# A nanobody against a cupin domain, swap by swap

We begin with a 121-residue nanobody resting its CDR1 and CDR3 loops across the strands and loops of its target, a cupin type-2 domain-containing protein from an Acidobacteriota bacterium.

Here is the target: MHPDAIPMVHMPGTPECFVMAAQQGDPGKEASILKMKGGAGCSVPWHWHPSTENIMMVSGTAHTAIKNEKPVQLSAGSFLSVPPQHVMNFVCVRECTLFVYTDGPFAIHYVDDAGKEITSDEALKKK

And here is the starting nanobody: EVQLVESGGGLVQAGGFLRLSCELRGSTFNLNDVAWFRQAPGKEREFVAGMSSKPTYAEFVKGRFTISRDNAKSTVYLQMSSLKPEDTAIYFCARGLFYSDVSDESYMVYWGRGTQVTVSS

Predicted structure:
């Protein structure tokens, strides 16, 4: 399937400024590869996944950290693998395009500063 | 797109007061933590005050400075009083993800250009 033919849509539970298209697999059920795009300032607050998340930057720059570790910048060609249940963040500093491979369900779980799970509405600063 | 614009710096006598402003421009989904840092000539940049869910202050502030936020104006303020010559520095505002450690500048994603504060004796 040609990647440019797959429509990119917002996935519920993620920031509205990100859009994504499954390239392979169903992220709700199983291992999958997602193509994702986010504009400048688009950010995912502190969260974890039950699966290993493999981040492969195509373009732009991102600022990301595993909680309590030094943040890193990612750019085109960068690779980052985040183990299951490790709390992380992700910010597109400039408009970014990336592929994300998870080795199981994508499932996103947001946390507060004490590490307690909170709802996506709470984490994503609903009006 | 995302921009922070500081203002309100200037020259003031010791014991005086100053209010710095940081206008928050552009949509910044979840980048709601704001902090003030300062840098004197020849020194490393250091944390002054920040606001995540609540205000946090560096030890040297000791009640002399107050950080506040006006959401209607998309502006964060640093009210400085009892100013000392040691407070002379360029003051920067910075923006990071909600629940980040606002005192650790490595978690700040966007920075303003800074505003000069000079306190004369």
């Amino acid at each position: 399937m040609h990647p440019d033919a797959i429509p990119m849509v917002h996935m519920p539970g993620t920031p509205e400024c990100f859009v994504m298209a499954a390239q392979q697999g169903d992220p709700g059920k199983e291992a999958s590869i997602l193509k994702m795009k986010g504009g400048a300032g688009c950010s995912v607050p502190w969260h974890w996944h039950p699966s290993t998340e493999n981040i492969m930057m195509v373009s732009g720059t991102a600022h990301t950290a595993i909680k309590n570790e030094k943040p890193v910048q990612l750019s085109a060609g960068s690779f980052l693998s985040v183990p299951p249940q490790h709390v992380m963040n992700f910010v597109c500093v400039r408009e970014c395009t990336l592929f994300v491979y998870t080795d199981g369900p994508f499932a996103i779980h947001y946390v507060d500063d004490a590490g307690k799970e909170i709802t996506s509405d709470e984490a994503l600063k609903k009006k | 797109e995302v921009q922070l614009v500081e203002s309100g710096g200037g020259l003031v006598q010791a014991g005086g007061f100053l209010r710095l402003s940081c206008e928050l421009r552009g949509s910044t989904f979840n980048l709601n933590d704001v902090a003030w840092f300062r840098q004197a000539p020849g020194k490393e940049r250091e944390f002054v005050a920040g606001m995540s869910s609540k205000p946090t202050y560096a030890e040297f502030v000791k009640g002399r400075f107050t950080i506040s936020r006006d959401n209607a104006k998309s502006t964060v303020y640093l009210q400085m009083s009892s100013l000392k010559p040691e407070d002379t520095a360029i003051y920067f505002c910075a923006r990071g993800l909600f629940y980040s450690d606002v005192s650790d500048e490595s978690y700040m994603v966007y920075w303003g250009r800074g505003t000069q504060v000079t306190v004369s004796s």

Every structure and every effect on binding here comes from computation, and none from experiment. Numbering runs sequentially along each chain, rather than by an antibody scheme.

In the binder's CDR1, F29 lies against target C17, N30 against P45, and L31 against G41 and V91. F29 and N30 also hydrogen-bond to target S43.

In CDR3, L97 meets target P45 and N89, Y99 meets D112 and D113, and V109 covers H63 and V91. Binder S106 and Y107 lean on target P71, while binder Y110 sits against target G41 and V93, hydrogen-bonding to both backbones. This is our first baseline, the best design so far.

## T28I and Y110A

If the binder undergoes T28I and Y110A, its complex is predicted to form less readily. Binder T28 only grazes target G41, but alanine at 110 removes the ring that lies against target G41 and V93. That looks like the costlier loss, though the swaps come together and the variant cannot be placed reliably.

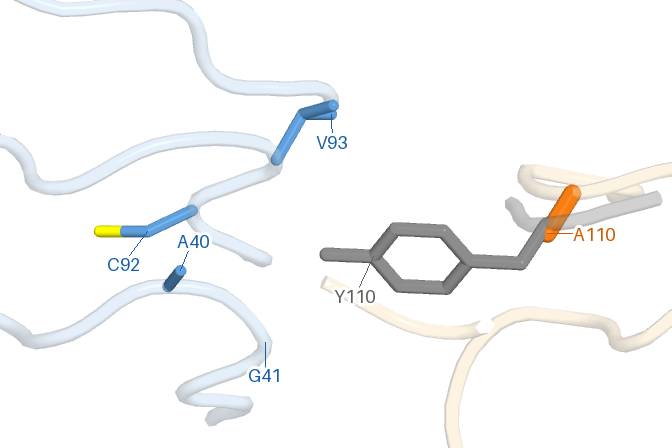
Y110A beside target G41 and V93, with the old side chain gray, the new one orange and target residues blue. Only one of the repeated predictions is pictured each time, with dashes for its possible hydrogen bonds; only those that persist from model to model count as bonds in the text.

## Y99R and Y110S

Y99R with Y110S renders the binder less potent in predicted binding. Two rings go, one from target D112 and D113, the other from G41 and V93. You might expect arginine to suit those aspartates, but no dependable arrangement emerges, and we keep the starting design.

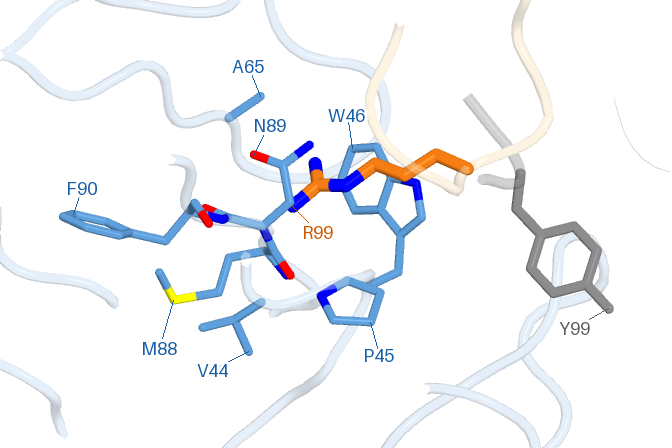
Y99R laid onto the baseline's pose, near target P45, W46 and N89.

## F29N, F98Y and M108N

From what the model says, F29N, F98Y and M108N together likely enhance binding greatly. Binder N29 hydrogen-bonds to both the backbone and side chain of target S43, a natural job for an amide. Position 98 goes from skimming target W46 to resting against K127, while 108 still only brushes H63. Binder N30 also trades its hydrogen bond to target S43 for one to A123. We cannot divide the credit, and all three swaps enter the baseline.

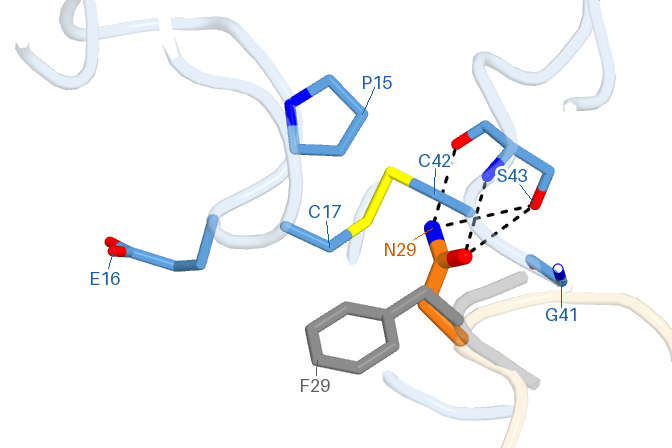
F29N with target P15, C17 and S43.

## L97K, Y98D and Y99E

The binder with L97K, Y98D and Y99E is a much weaker predicted hit than the baseline, with no trustworthy placement. Charges replace side chains that lie against target P45, N89, K127, W46, D112 and D113. Burying charge is expensive, and glutamate may also be repelled by those aspartates.

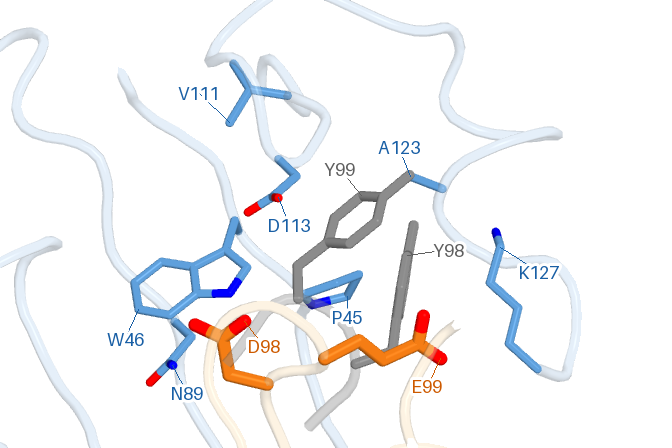
Y99E and Y98D overlaid on the baseline's pose, with target W46, D113 and K127.

## N32D and D33A

Once N32D and D33A are introduced, the nanobody is predicted to bind more tightly. Position 32 loses a hydrogen bond to the backbone of target K127 but stays against that lysine, where a negative charge plausibly helps. Position 33 has no lasting target contact either way.

Elsewhere, binder L97 reaches target V91 and binder S100 hydrogen-bonds to W46, while N29 loses its bond to the target S43 side chain and L31 leaves G41. We carry both swaps forward.

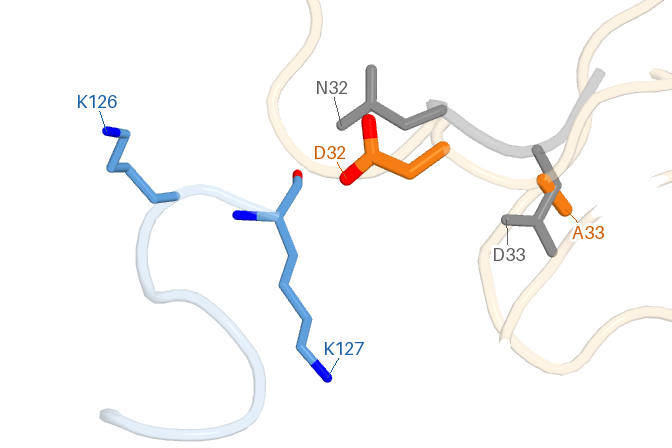
N32D and D33A with target K126 and K127.

## Y99D and S100G

If the binder undergoes Y99D and S100G, we expect the complex to form far less readily. The tyrosine against target D112 and D113 becomes an aspartate, which touches W46 but brings like charge close to D113. Glycine gives up the hydrogen bond to target W46, and binder Y107 loses its contact there too. Repulsion and a looser loop may both contribute.

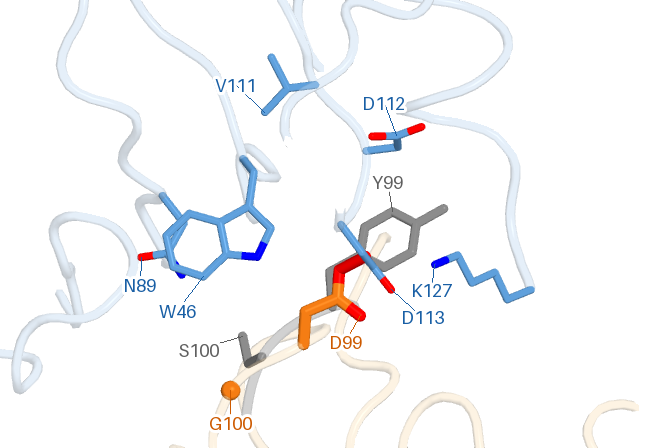
Y99D and S100G with target W46, D112 and D113.

## V34Y

V34Y renders the binder far more potent in modelled binding. Notice that neither valine nor tyrosine makes steady contact with the target. The gains appear nearby: binder D32 forms a salt bridge with target K126 and a hydrogen bond to the K127 backbone, and the backbone of binder T28 bonds to K126. Perhaps the larger side chain repositions CDR1, though the contacts do not show how. Y34 joins the baseline.

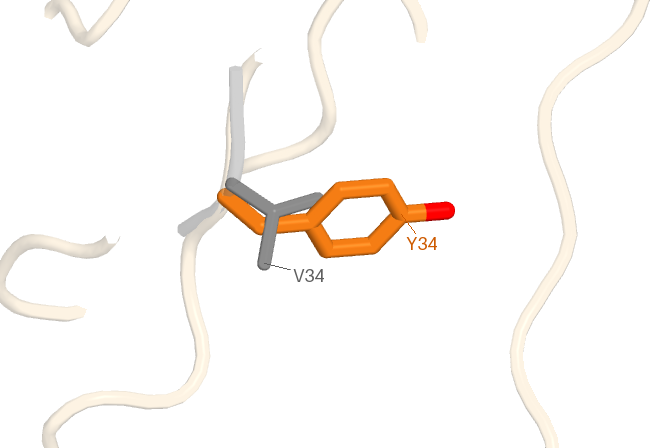
V34Y, with no target residue close enough to be drawn.

## L97F and Y107Q

From what the model says, L97F with Y107Q likely diminishes binding sharply, leaving the placement uncertain. Binder L97 fits among target P45, N89 and V91, where phenylalanine may be too bulky. Binder Y107 lies against target W46 and P71 and bonds to the E69 backbone, and glutamine lacks its broad ring. Either swap could be responsible.

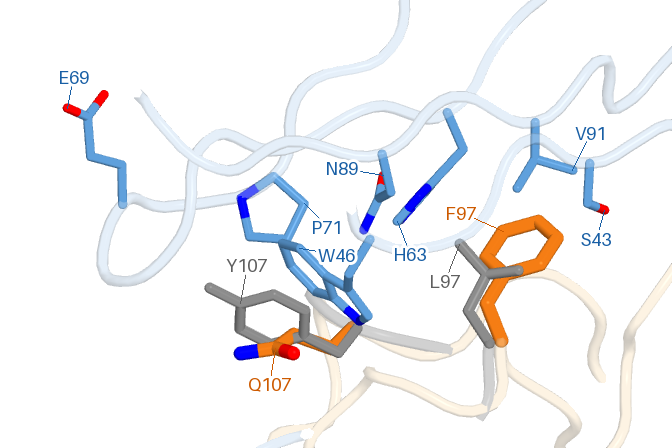
L97F and Y107Q laid onto the baseline's pose, with target W46, P71, N89 and V91.

## S106F

The binder with S106F is computed to be a far weaker hit than the baseline. Serine sits against target P71 while its backbone hydrogen-bonds to H63. Phenylalanine could make that bond in principle, so crowding is the likelier problem, although we have no reliable complex in which to check.

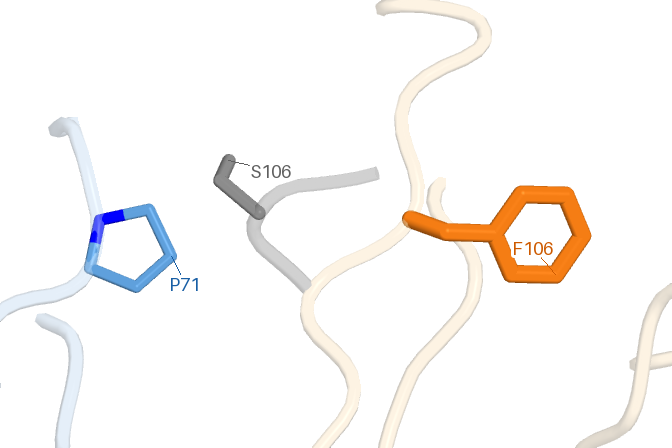
S106F overlaid on the baseline's pose, beside target P71.

## T28N and D32Q

Once T28N and D32Q are introduced, predicted binding becomes weaker. Glutamine still touches target K127, but the bond to its backbone and the salt bridge with K126 disappear. Position 28 also loses its bond to target K126 and merely skims A40, G41 and C42, while binder N30 returns from target A123 to S43. Together, this suggests a loosened hold on the target's C-terminal end.

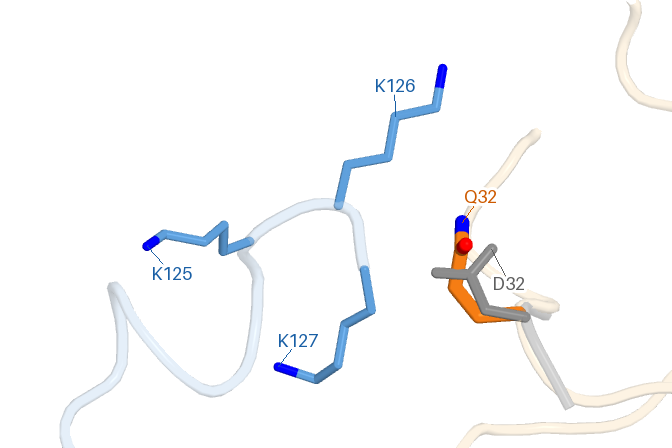
D32Q with target K125, K126 and K127.

## Y99R, S100L and Y107A

If the binder undergoes Y99R, S100L and Y107A, its complex is predicted to form much less readily. These swaps remove the ring against target D112 and D113, the hydroxyl beside W46, and the ring against W46 and P71. The model finds no convincing fit, so any attraction from arginine appears insufficient to compensate.

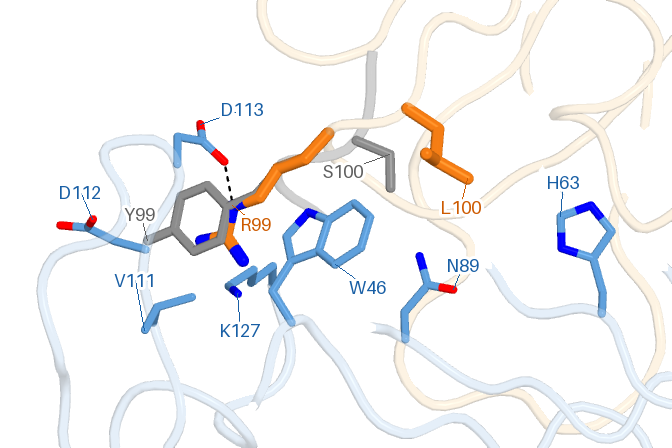
Y99R and S100L with target W46, D112 and D113.

## L97R, Y99V and S100Y

L97R, Y99V and S100Y render the binder far less potent in predicted binding. We are putting charge beside target P45 and V91, shrinking the surface offered to D112 and D113, and adding bulk next to W46. Each could hurt, and the variant's position is too uncertain to say more.

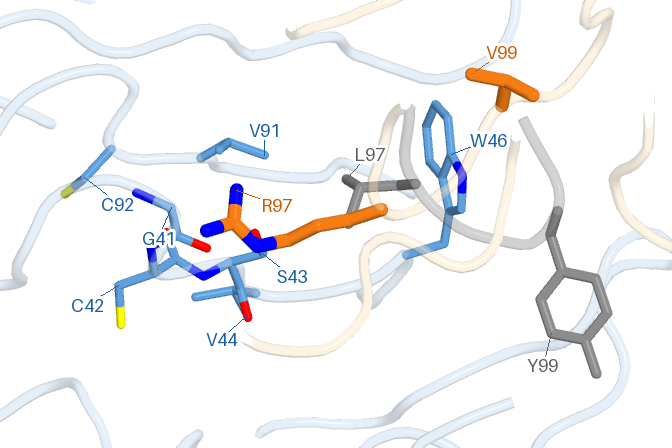
L97R and Y99V laid onto the baseline's pose, with target S43, W46 and V91.

## Y98F

From what the model says, Y98F likely has little or no effect on binding. Either ring rests against target K127, while binder T28 exchanges its bond to K126 for contact with G41. This reverses one of our earlier swaps and suggests that the hydroxyl is dispensable, at least in this background. The baseline keeps Y98.

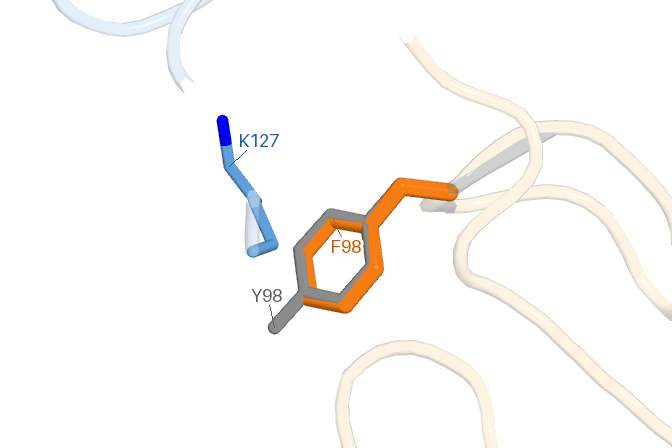
Y98F beside target K127.

## T28R and Y107W

The binder with T28R and Y107W is a much weaker predicted hit, and it settles into no clear position. Arginine brings positive charge near target K126. Tryptophan remains aromatic, but may fit poorly against target W46 and P71 or miss the bond to the E69 backbone. We cannot separate these explanations.

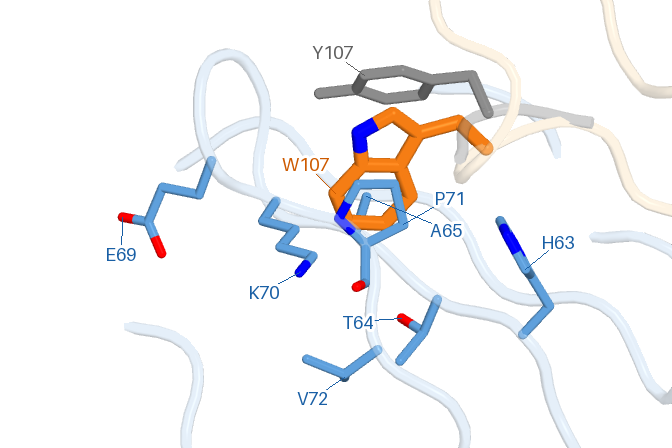
Y107W overlaid on the baseline's pose, with target H63, E69 and P71.

## Y110D

Once Y110D is introduced, the nanobody is expected to bind far more weakly, and it cannot be placed with confidence. Here position 110 changes alone. A short, charged aspartate probably cannot cover target G41 and V93 or reach their backbones as tyrosine does. That reading also fits the earlier variants carrying alanine or serine there.

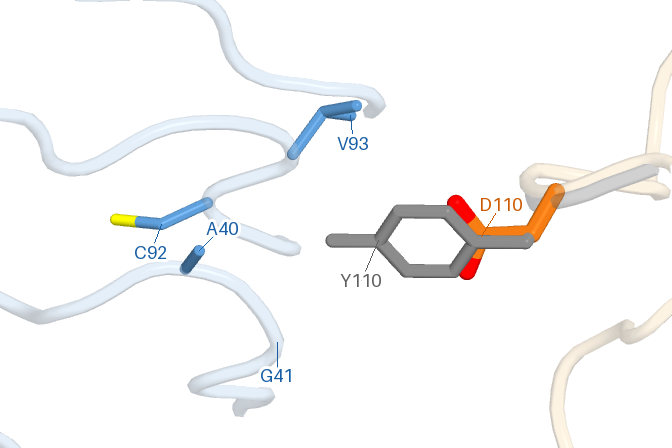
Y110D laid onto the baseline's pose, with target G41 and V93.

## What this target wants

The best design overall carries F29N, N32D, D33A, V34Y, F98Y and M108N. It is predicted to bind far better than the start, with a confidently modelled interface.

Here is its sequence: EVQLVESGGGLVQAGGFLRLSCELRGSTNNLDAYAWFRQAPGKEREFVAGMSSKPTYAEFVKGRFTISRDNAKSTVYLQMSSLKPEDTAIYFCARGLYYSDVSDESYNVYWGRGTQVTVSS

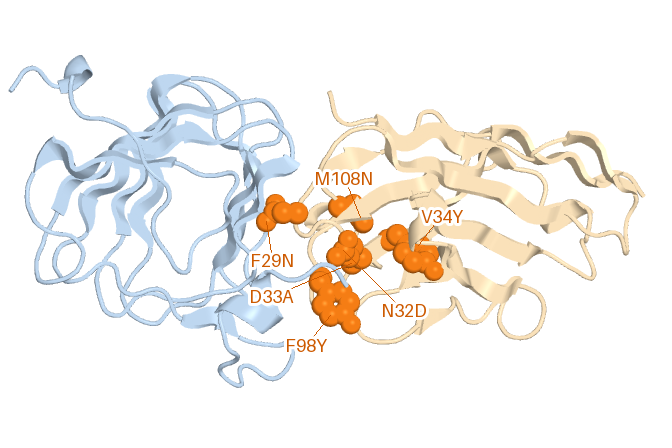
The whole final complex, with the target pale blue, the binder pale orange and side chains that differ from the start as orange spheres.

In CDR3, the predictions favor uncharged, closely fitting side chains. Single swaps give the clearest support to tyrosine at 110, against target G41 and V93, and a small serine at 106, beside P71. Combined swaps suggest keeping L97 against target P45, N89 and V91, Y99 against D112 and D113, S100 beside W46, and Y107 against W46 and P71. Position 98 accepts either phenylalanine or tyrosine.

In CDR1, they favor designs with an amide at 29 for target S43 and an acid at 32 for K126 and K127. They also strongly favor tyrosine at 34, which seems to act indirectly.

What they disfavor is stripping the rings from positions 99, 107 and 110, adding bulk at 106, or introducing charge into the CDR3 contact surface.